Nanobody substitutions against an XdhC-CoxI domain-containing protein

A phenylalanine, set in a helix among glutamates and glutamines, is the most distinctive residue of the site considered here. The target is an XdhC-CoxI domain-containing protein from the Terrabacteria group, possibly a single domain of it, and the binder is a 118-residue nanobody. All structures and binding changes come from computation, not from the laboratory.

Target sequence: MDQMQLIKRTLDIRKGGEKAALATIIRTKGSTPRKTGSRMIVFPCGRVEGTIGGGCGEAEVIEEAFQVIQTNTPSQKRVDLTKGLFYEDGGICGGIMDVFIEPI

Starting nanobody: EVQLQASGGGLVQPGGSLRLSCAASGITLDGIAMSWYRQAPGKQREVVATILDEKYAFYQDSVEGRFTISRDMAKNTVYLQMNSLKPEDTAVYFCNAFDIKHLGEEYWGQGTQVTVSS

Backbone model:
Amino acid sequence: MDQMQLIKRTLDIRKGGEKAALATIIRTKGSTPRKTGSRMIVFPCGRVEGTIGGGCGEAEVIEEAFQVIQTNTPSQKRVDLTKGLFYEDGGICGGIMDVFIEPI
Amino acid sequence: EVQLQASGGGLVQPGGSLRLSCAASGITLDGIAMSWYRQAPGKQREVVATILDEKYAFYQDSVEGRFTISRDMAKNTVYLQMNSLKPEDTAVYFCNAFDIKHLGEEYWGQGTQVTVSS
């Protein structure tokens, strides 16, 4: 999602009255599936737009996003993809990412 | 097979109350975001309320303070208590389950009609 698409999308969300959060990768260590600047929008229904991990580590970020939406307070989450993450189809999760999560 | 069965709709006067129920089968509600959506004639379907683990409950601004989402894990059922109903709440209401542990797994129930008419 490029910057202009993000701006338009966040404006549309605010106009629609639906609460949401924006997750942004702000730092990575090692070989992560996505790089700094990758974004994901999380809705309270659990739906997402965009990706920060291509399936890796996103559930942790989605849960933190619910807390951010509930409290209307930004948060930062460190996600360690080097342990406990599995793909059955041959995909590999790796690295560590710091994710900044803010209410929209 | 996952099935969501919504019920409890009906015709009610403004200011009245209704309680919607969504009984789930084939899935437990742990780690599942349960939502109520509504769709009025000629409008897009919109989320009304969502609950996850009784810890998180979210509401559309227009219903906050009037509607309460809750769940009963023993009955595997989600409820929407709708108070102080207004004509603008008239819509078909749908139950939705979204599995946040398995992104993209989403289930819909059949709609139940709510009509608020003076």
């Amino acid at each position: 999602m490029d910057q202009m698409q993000l701006i338009k999308r966040t404006l549309d969300i605010r106009k629609g009255g639906e609460k949401a959060a924006l997750a942004t990768i702000i730092r990575t260590k090692g070989s992560t599936p996505r790089k700094t600047g990758s974004r994901m929008i999380v809705f309270p229904c659990g739906r997402v737009e965009g990706t920060i991990g291509g399936g890796c580590g996103e559930a942790e970020v989605i849960e933190e996003a619910f807390q951010v939406i509930q409290t209307n307070t930004p948060s930062q989450k460190r996600v360690d993809l080097t342990k406990g993450l599995f793909y059955e189809d041959g995909g590999i999760c790796g690295g560590i990412m710091d994710v900044f999560i803010e209410p929209i | 097979e996952v099935q969501l069965q919504a019920s409890g709709g009906g015709l009610v006067q403004p200011g009245g109350s209704l309680r919607l129920s969504c009984a789930a089968s084939g899935i437990t509600l742990d780690g599942i975001a349960m939502s109520w959506y509504r769709q009025a004639p000629g409008k897009q379907r919109e989320v009304v309320a969502t609950i996850l683990d009784e810890k998180y409950a979210f509401y559309q601004d227009s219903v906050e303070g009037r509607f309460t989402i809750s769940r009963d894990m023993a009955k595997n059922t989600v409820y929407l208590q709708m108070n102080s109903l207004k004509p603008e709440d008239t819509a078909v209401y749908f139950c939705n389950a979204f599995d946040i542990k398995h992104l993209g797994e989403e289930y819909w129930g059949q709609g139940t009609q709510v009509t608020v008419s003076s």

Residues are numbered sequentially along each chain, without an antibody numbering scheme. Each mutant is built on, and compared with, the best design so far, called the current lead. The starting nanobody holds that place at first, although it has no reliably predicted position on the target.

1. T50M and F58Y, both in the nanobody's CDR2, give a mutant that ranks lower than the start. A longer, nonpolar side chain at 50 and an added hydroxyl at 58 leave the binding mode uncertain, so no contact can be blamed.

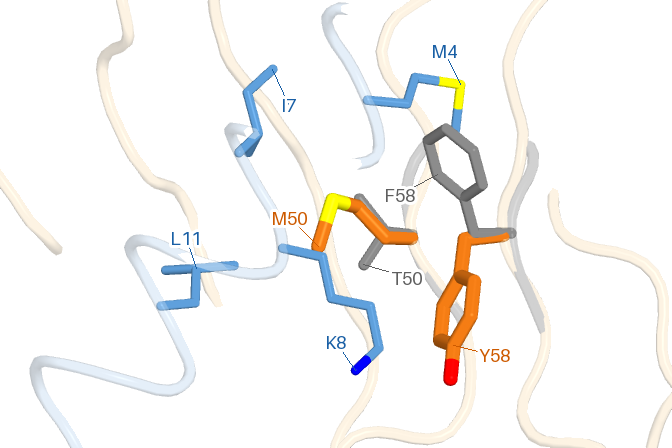
T50M and F58Y near target M4, I7, K8 and L11, with the old binder laid onto the new pose; in close-ups, old side chains are gray, new ones orange and target residues blue. Each close-up shows one of several predicted models, with close polar atoms joined by dashes; some don't hold up in repeat predictions, and the text doesn't count them.

2. T50E alone scores below the starting design. It puts a negative charge in CDR2, but with neither version convincingly docked, the surroundings of that charge are unknown.

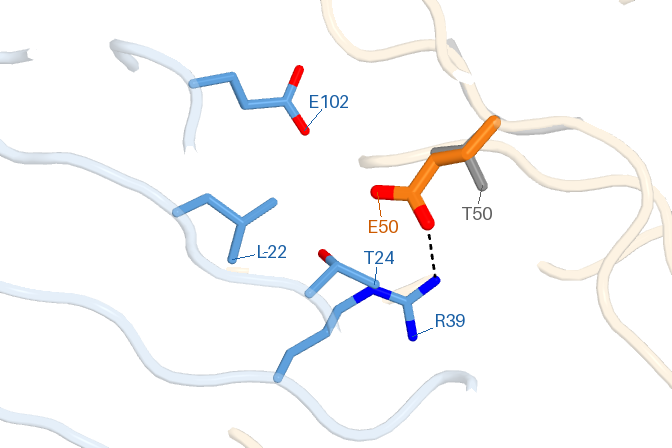
T50E near target L22, T24, R39 and E102, with the old binder overlaid on the new pose.

3. Y56F with F58M is predicted to weaken binding. The pair removes a hydroxyl from one CDR2 ring and replaces another ring with a flexible chain. The nanobody's placement remains unsettled.

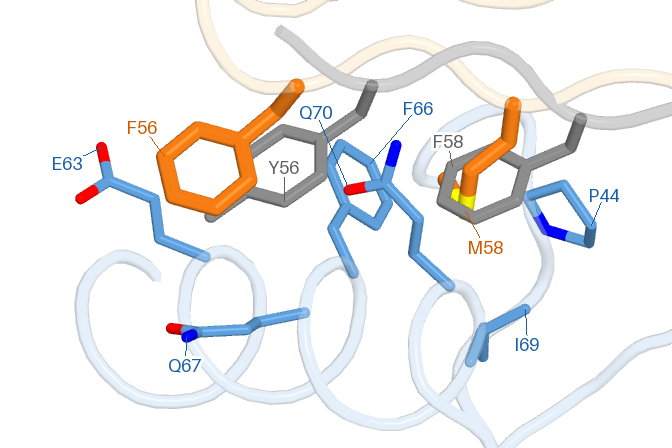
Y56F and F58M with target P44, E63, F66, Q67, I69 and Q70.

4. Y59I in CDR2 and F98D in CDR3 together rank lower. Two aromatic rings give way to a branched aliphatic group and a short acid, and no dependable interface emerges to explain the drop.

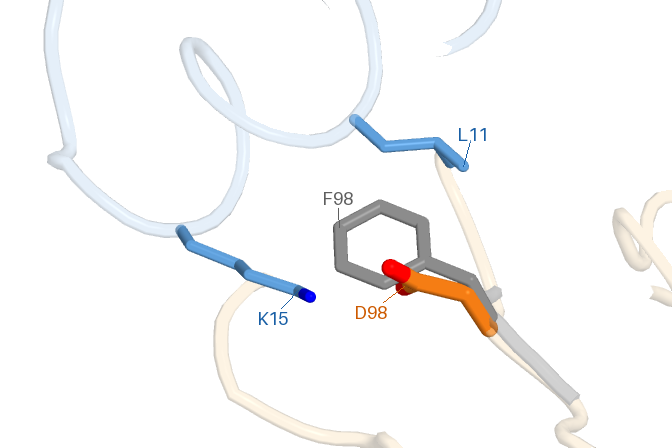
F98D near target L11 and K15, with the old binder overlaid on the new pose.

5. Combining S35V in CDR1 with T50W in CDR2 is predicted to diminish binding. Both substitutions exchange a small hydroxyl-bearing residue for a more hydrophobic one, yet the added nonpolar surface finds no definite place on the target.

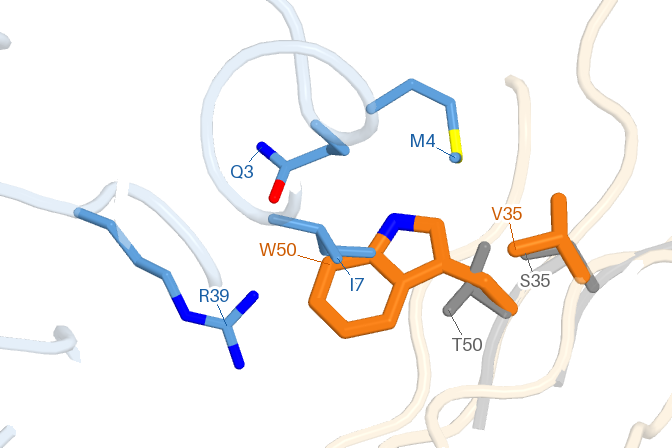
S35V and T50W near target Q3, M4, I7 and R39, with the old binder overlaid on the new pose.

6. The mutant carrying S35G and L103M scores below the start. Glycine removes the CDR1 side chain altogether, while methionine makes a CDR3 side chain more flexible. The modelled orientation is too doubtful to interpret.

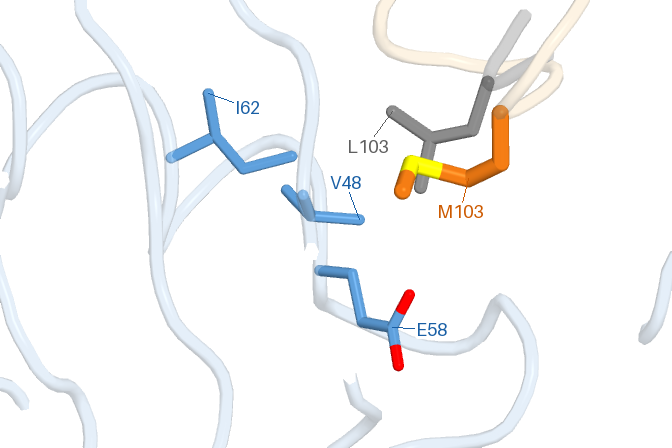
L103M with target V48, E58 and I62.

7. T50Y ranks lower. Like methionine, glutamate and tryptophan before it, tyrosine enlarges this CDR2 position without giving the nanobody a well-defined seat on the target.

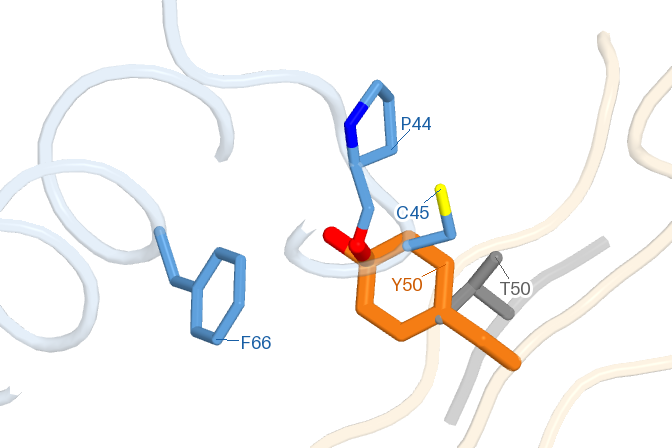
T50Y with target P44, C45 and F66.

8. A33K in CDR1, paired with F58L in CDR2, is predicted to weaken binding. One adds a long, positively charged chain and the other removes a ring. There are no trustworthy contacts to compare.

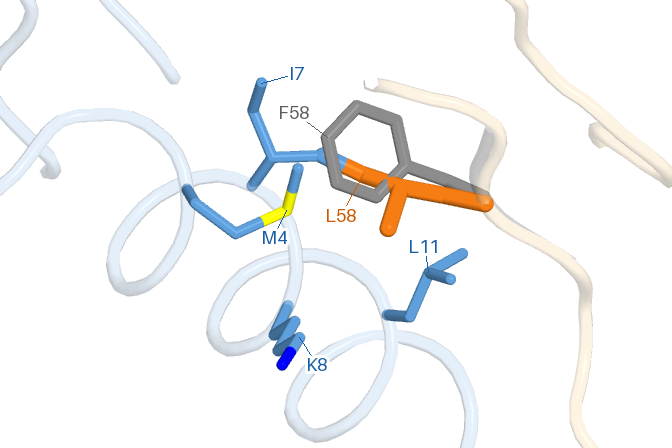
F58L near target M4, I7, K8 and L11, with the old binder overlaid on the new pose.

9. With T50I in CDR2 and F98Y in CDR3, the design scores below the start. These modest changes, a hydroxyl lost at 50 and one gained at 98, leave the docking unresolved. The starting sequence is still the current lead.

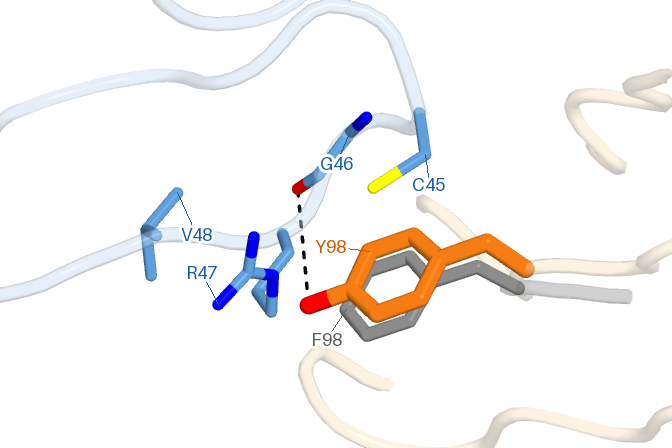
F98Y with target C45, G46, R47 and V48.

10. S35N in CDR1 and G104N in CDR3 are predicted to boost binding greatly. The nanobody now takes up a credible position, with N35 resting against the target's loop residue C45 and hydrogen bonding to its backbone. Asparagine reaches farther than serine, and its amide suits an exposed peptide group, so this bond may anchor the complex. N104 makes no consistent contact with the target, but it could influence the shape of CDR3, and the two effects cannot be separated. Both substitutions enter the current lead.

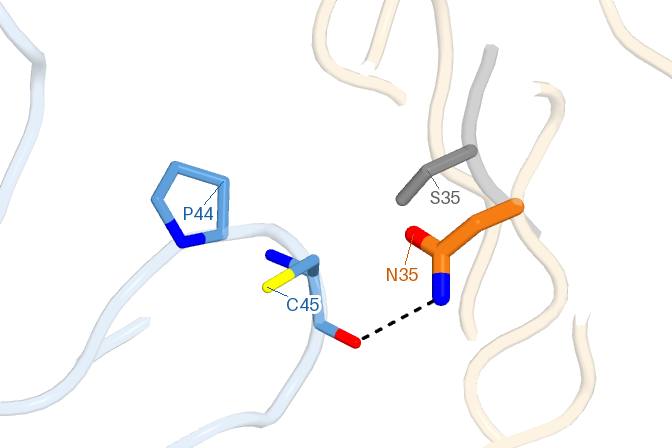
S35N with target P44 and C45.

11. Y56R with F58S, in CDR2, ranks far lower than the current lead. Before the change, Y56 lies against F66 and Q67 of the target helix, while F58 spans target P44, F66, I69 and Q70. R56 keeps the contact with F66 and forms a salt bridge with target E63, but S58 has no lasting contact at all. Nanobody A57 gains a backbone hydrogen bond to Q70, I100 meets E63, and D53 no longer sits close to the like charge of E63. These gains apparently cannot replace the lost aromatic packing, though neither substitution is tested alone.

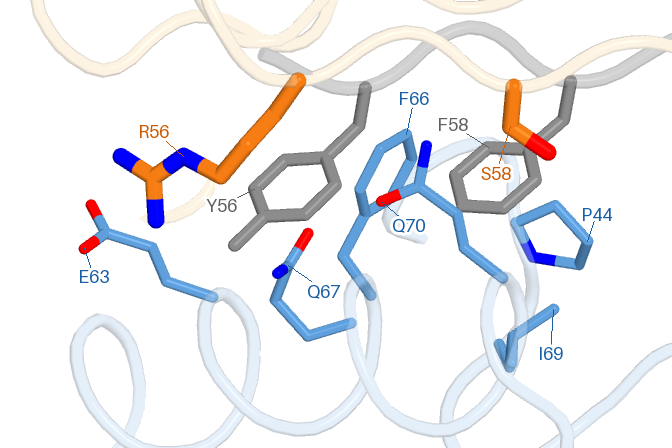
Y56R and F58S with target P44, E63, F66, Q67, I69 and Q70.

12. Y56M scores about level with the current lead. Methionine covers target F66 and Q67, as tyrosine does, and extends to Q70. Elsewhere, nanobody D61 touches target G17, I100 touches F66, and the close approach of D53 to E63 disappears. Position 56 thus seems able to do without a ring if an uncharged chain covers the same surface. With no clear gain, tyrosine stays.

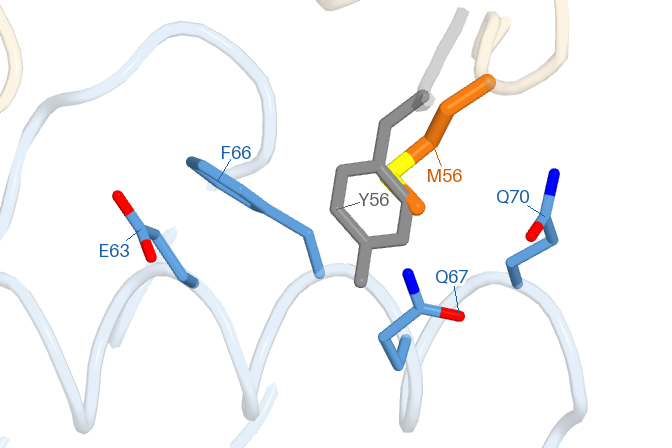
Y56M with target E63, F66, Q67 and Q70.

13. L52F, in CDR2, is predicted to strengthen binding. Leucine touches only target F66, whereas phenylalanine lies against both F66 and E63, one helical turn away. Nanobody L103 also gains contact with target E58. The broader, flat side chain probably covers the helix more fully, since even a glutamate offers methylene groups to pack against. The gain belongs to this one substitution, and F52 joins the current lead.

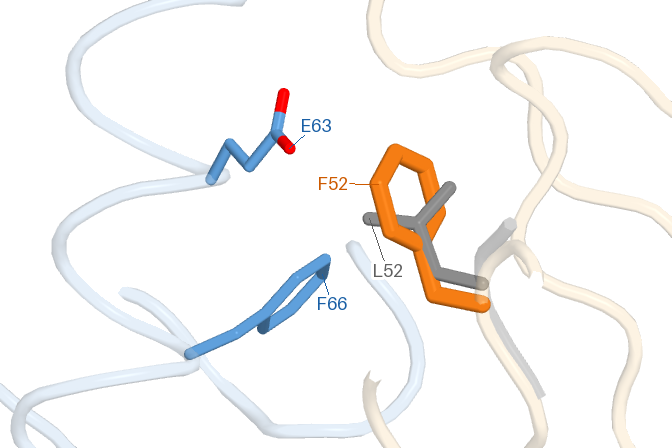
L52F with target E63 and F66.

14. Y56W ranks lower. Tryptophan contacts the same target residues as tyrosine now does, F66, Q67 and Q70, while the backbone of nanobody K55 loses its hydrogen bond to Q70. The larger ring may displace CDR2 enough to break that bond without reaching any new partner.

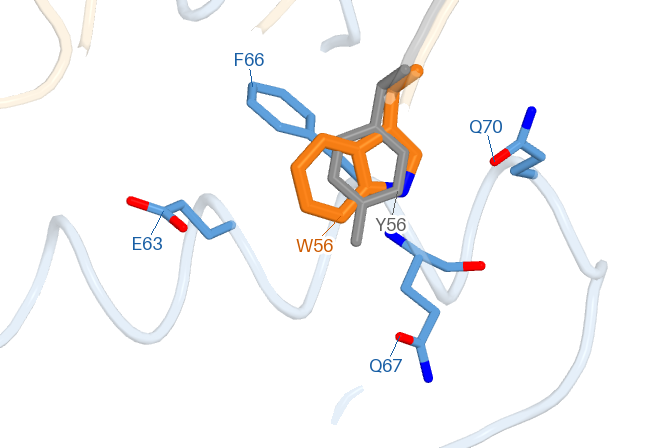
Y56W with target E63, F66, Q67 and Q70.

15. Y56E is predicted to diminish binding. Glutamate still lies against target F66 and Q67, and hydrogen bonds to both the side chain and backbone of Q67, but it gives up Q70. Nanobody I100 gains contact with E63, and D53 is no longer near that acid. A plausible reading is that the new bonds do not repay the cost of partly burying a charge against a helix that is already acidic.

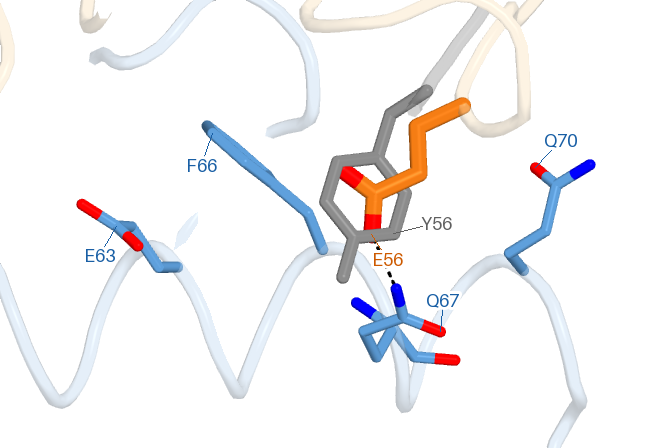
Y56E with target E63, F66, Q67 and Q70.

16. N35V in CDR1 with Y56D in CDR2 scores far below the current lead. Valine still touches target C45, but its side chain cannot make the backbone hydrogen bond. Aspartate keeps F66 and hydrogen bonds to Q67, yet no longer packs against Q67 or Q70. The nanobody also loses a salt bridge from D61 to target K19 and the contact of L103 with E58, while the unfavorable pairing of D53 with E63 eases. Both the missing anchor and the short acid may contribute, in unknown proportions.

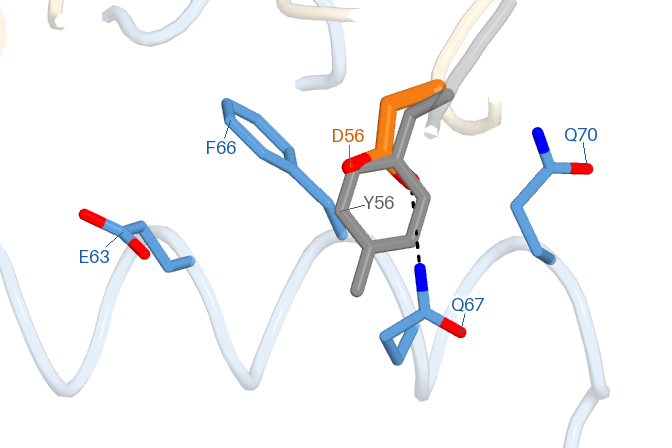
Y56D with target E63, F66, Q67 and Q70.

17. A33V in CDR1 and F98R in CDR3 together rank higher. A33 only grazes target C45 and G46, whereas V33 sits against C45 and F66, linking loop and helix. R98 preserves the phenylalanine's packing on target G46 and R47 and adds a hydrogen bond to the C45 backbone. Nanobody N104 now bonds to the G46 backbone too. Three interactions go: the hydrogen bond from nanobody Y37 to R47, the salt bridge from D61 to K19, and the contact of L103 with E58. Closer packing and fuller pairing with the target backbone seem to outweigh them. The credit rests with the pair, and both are carried forward.

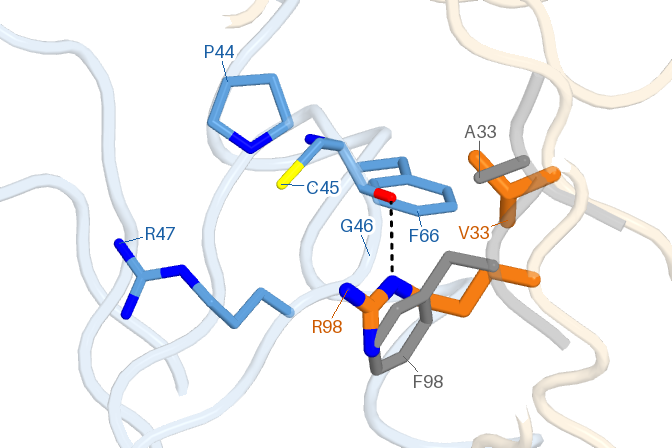
A33V and F98R with target P44, C45, G46, R47 and F66.

18. V33I leaves predicted binding essentially unchanged. Isoleucine meets the same target residues, C45 and F66. Nanobody Y59 and D61 gain a backbone hydrogen bond and a salt bridge, respectively, with target K19, and I100 reaches E63. Against this, T50 loses contact with C45 and N104 loses its bond to G46. The gains and losses appear to cancel, and valine remains in CDR1.

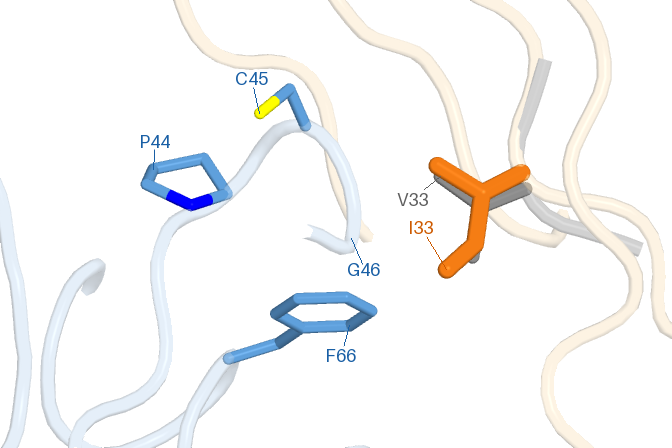
V33I with target P44, C45, G46 and F66.

19. F58Y, in CDR2, ranks about the same as the current lead. Tyrosine retains target P44 and I69 but trades F66 and Q70 for K19. Nanobody Y56 now touches P44 and hydrogen bonds to its backbone, and the backbone of A57 bonds to Q70. V33 loses C45, T50 loses P44, and D53 is no longer close to E63. The hydroxyl seems to rearrange the interface without improving it, so phenylalanine is kept.

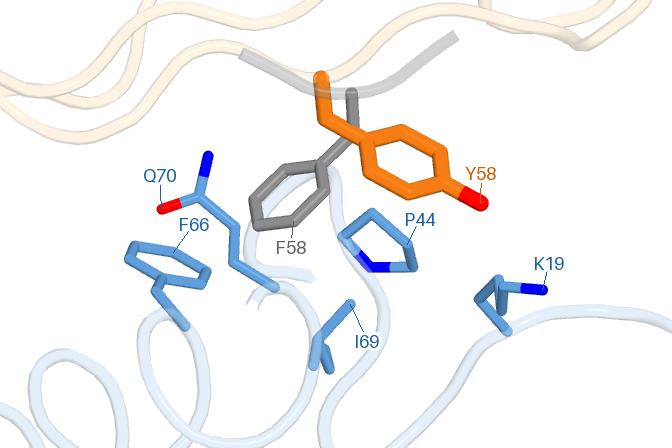
F58Y with target K19, P44, F66, I69 and Q70.

The best design overall is mutant 17, which carries A33V, S35N, L52F, F98R and G104N. It ranks far higher than the start, and its interface is predicted with confidence.

Final nanobody: EVQLQASGGGLVQPGGSLRLSCAASGITLDGIVMNWYRQAPGKQREVVATIFDEKYAFYQDSVEGRFTISRDMAKNTVYLQMNSLKPEDTAVYFCNARDIKHLNEEYWGQGTQVTVSS

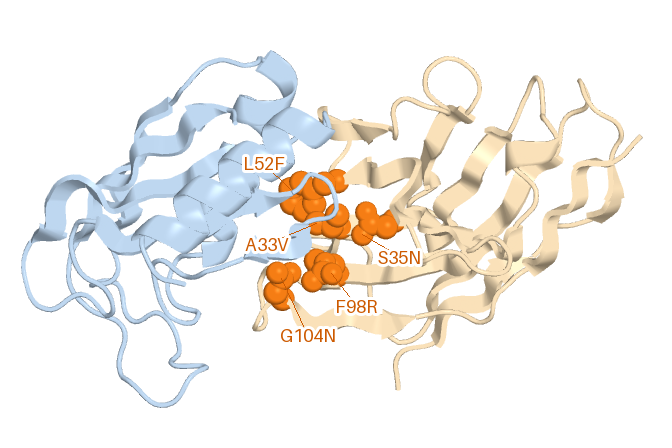
The whole final complex, with the target pale blue, the binder pale orange and the side chains that differ from the start as orange spheres.

The predictions favor a binder that covers the target helix around F66 with largely nonpolar side chains. Phenylalanine at nanobody position 52 does better than leucine, and position 58 accepts either phenylalanine or tyrosine against P44 and I69. Position 56 suits an uncharged residue of moderate bulk, tyrosine or methionine, while valine or isoleucine at 33 bridges F66 and C45. Further contacts come from T50 on target P44 and C45, I100 on A59 and I62, H102 on E88, and the K55 backbone bonded to Q70.

Beside the helix, the predictions favor polar side chains that reach the backbone of target C45 and G46. N35, R98 and N104 fill this role, although each arrives in a double mutant and its separate worth is unknown.

They disfavor tryptophan or glutamate at 56, and most strongly the pairs that put a charge there while removing the ring at 58 or the amide at 35. Every replacement of T50 ranks lower, but all are made without a reliable binding mode and offer little structural guidance. Nanobody D53 remains near the like charge of target E63, yet none of the mutants that relieve this ranks higher. On this surface, a new salt bridge or hydrogen bond is not predicted to pay when it costs packing around F66 or the hold on the C45 backbone.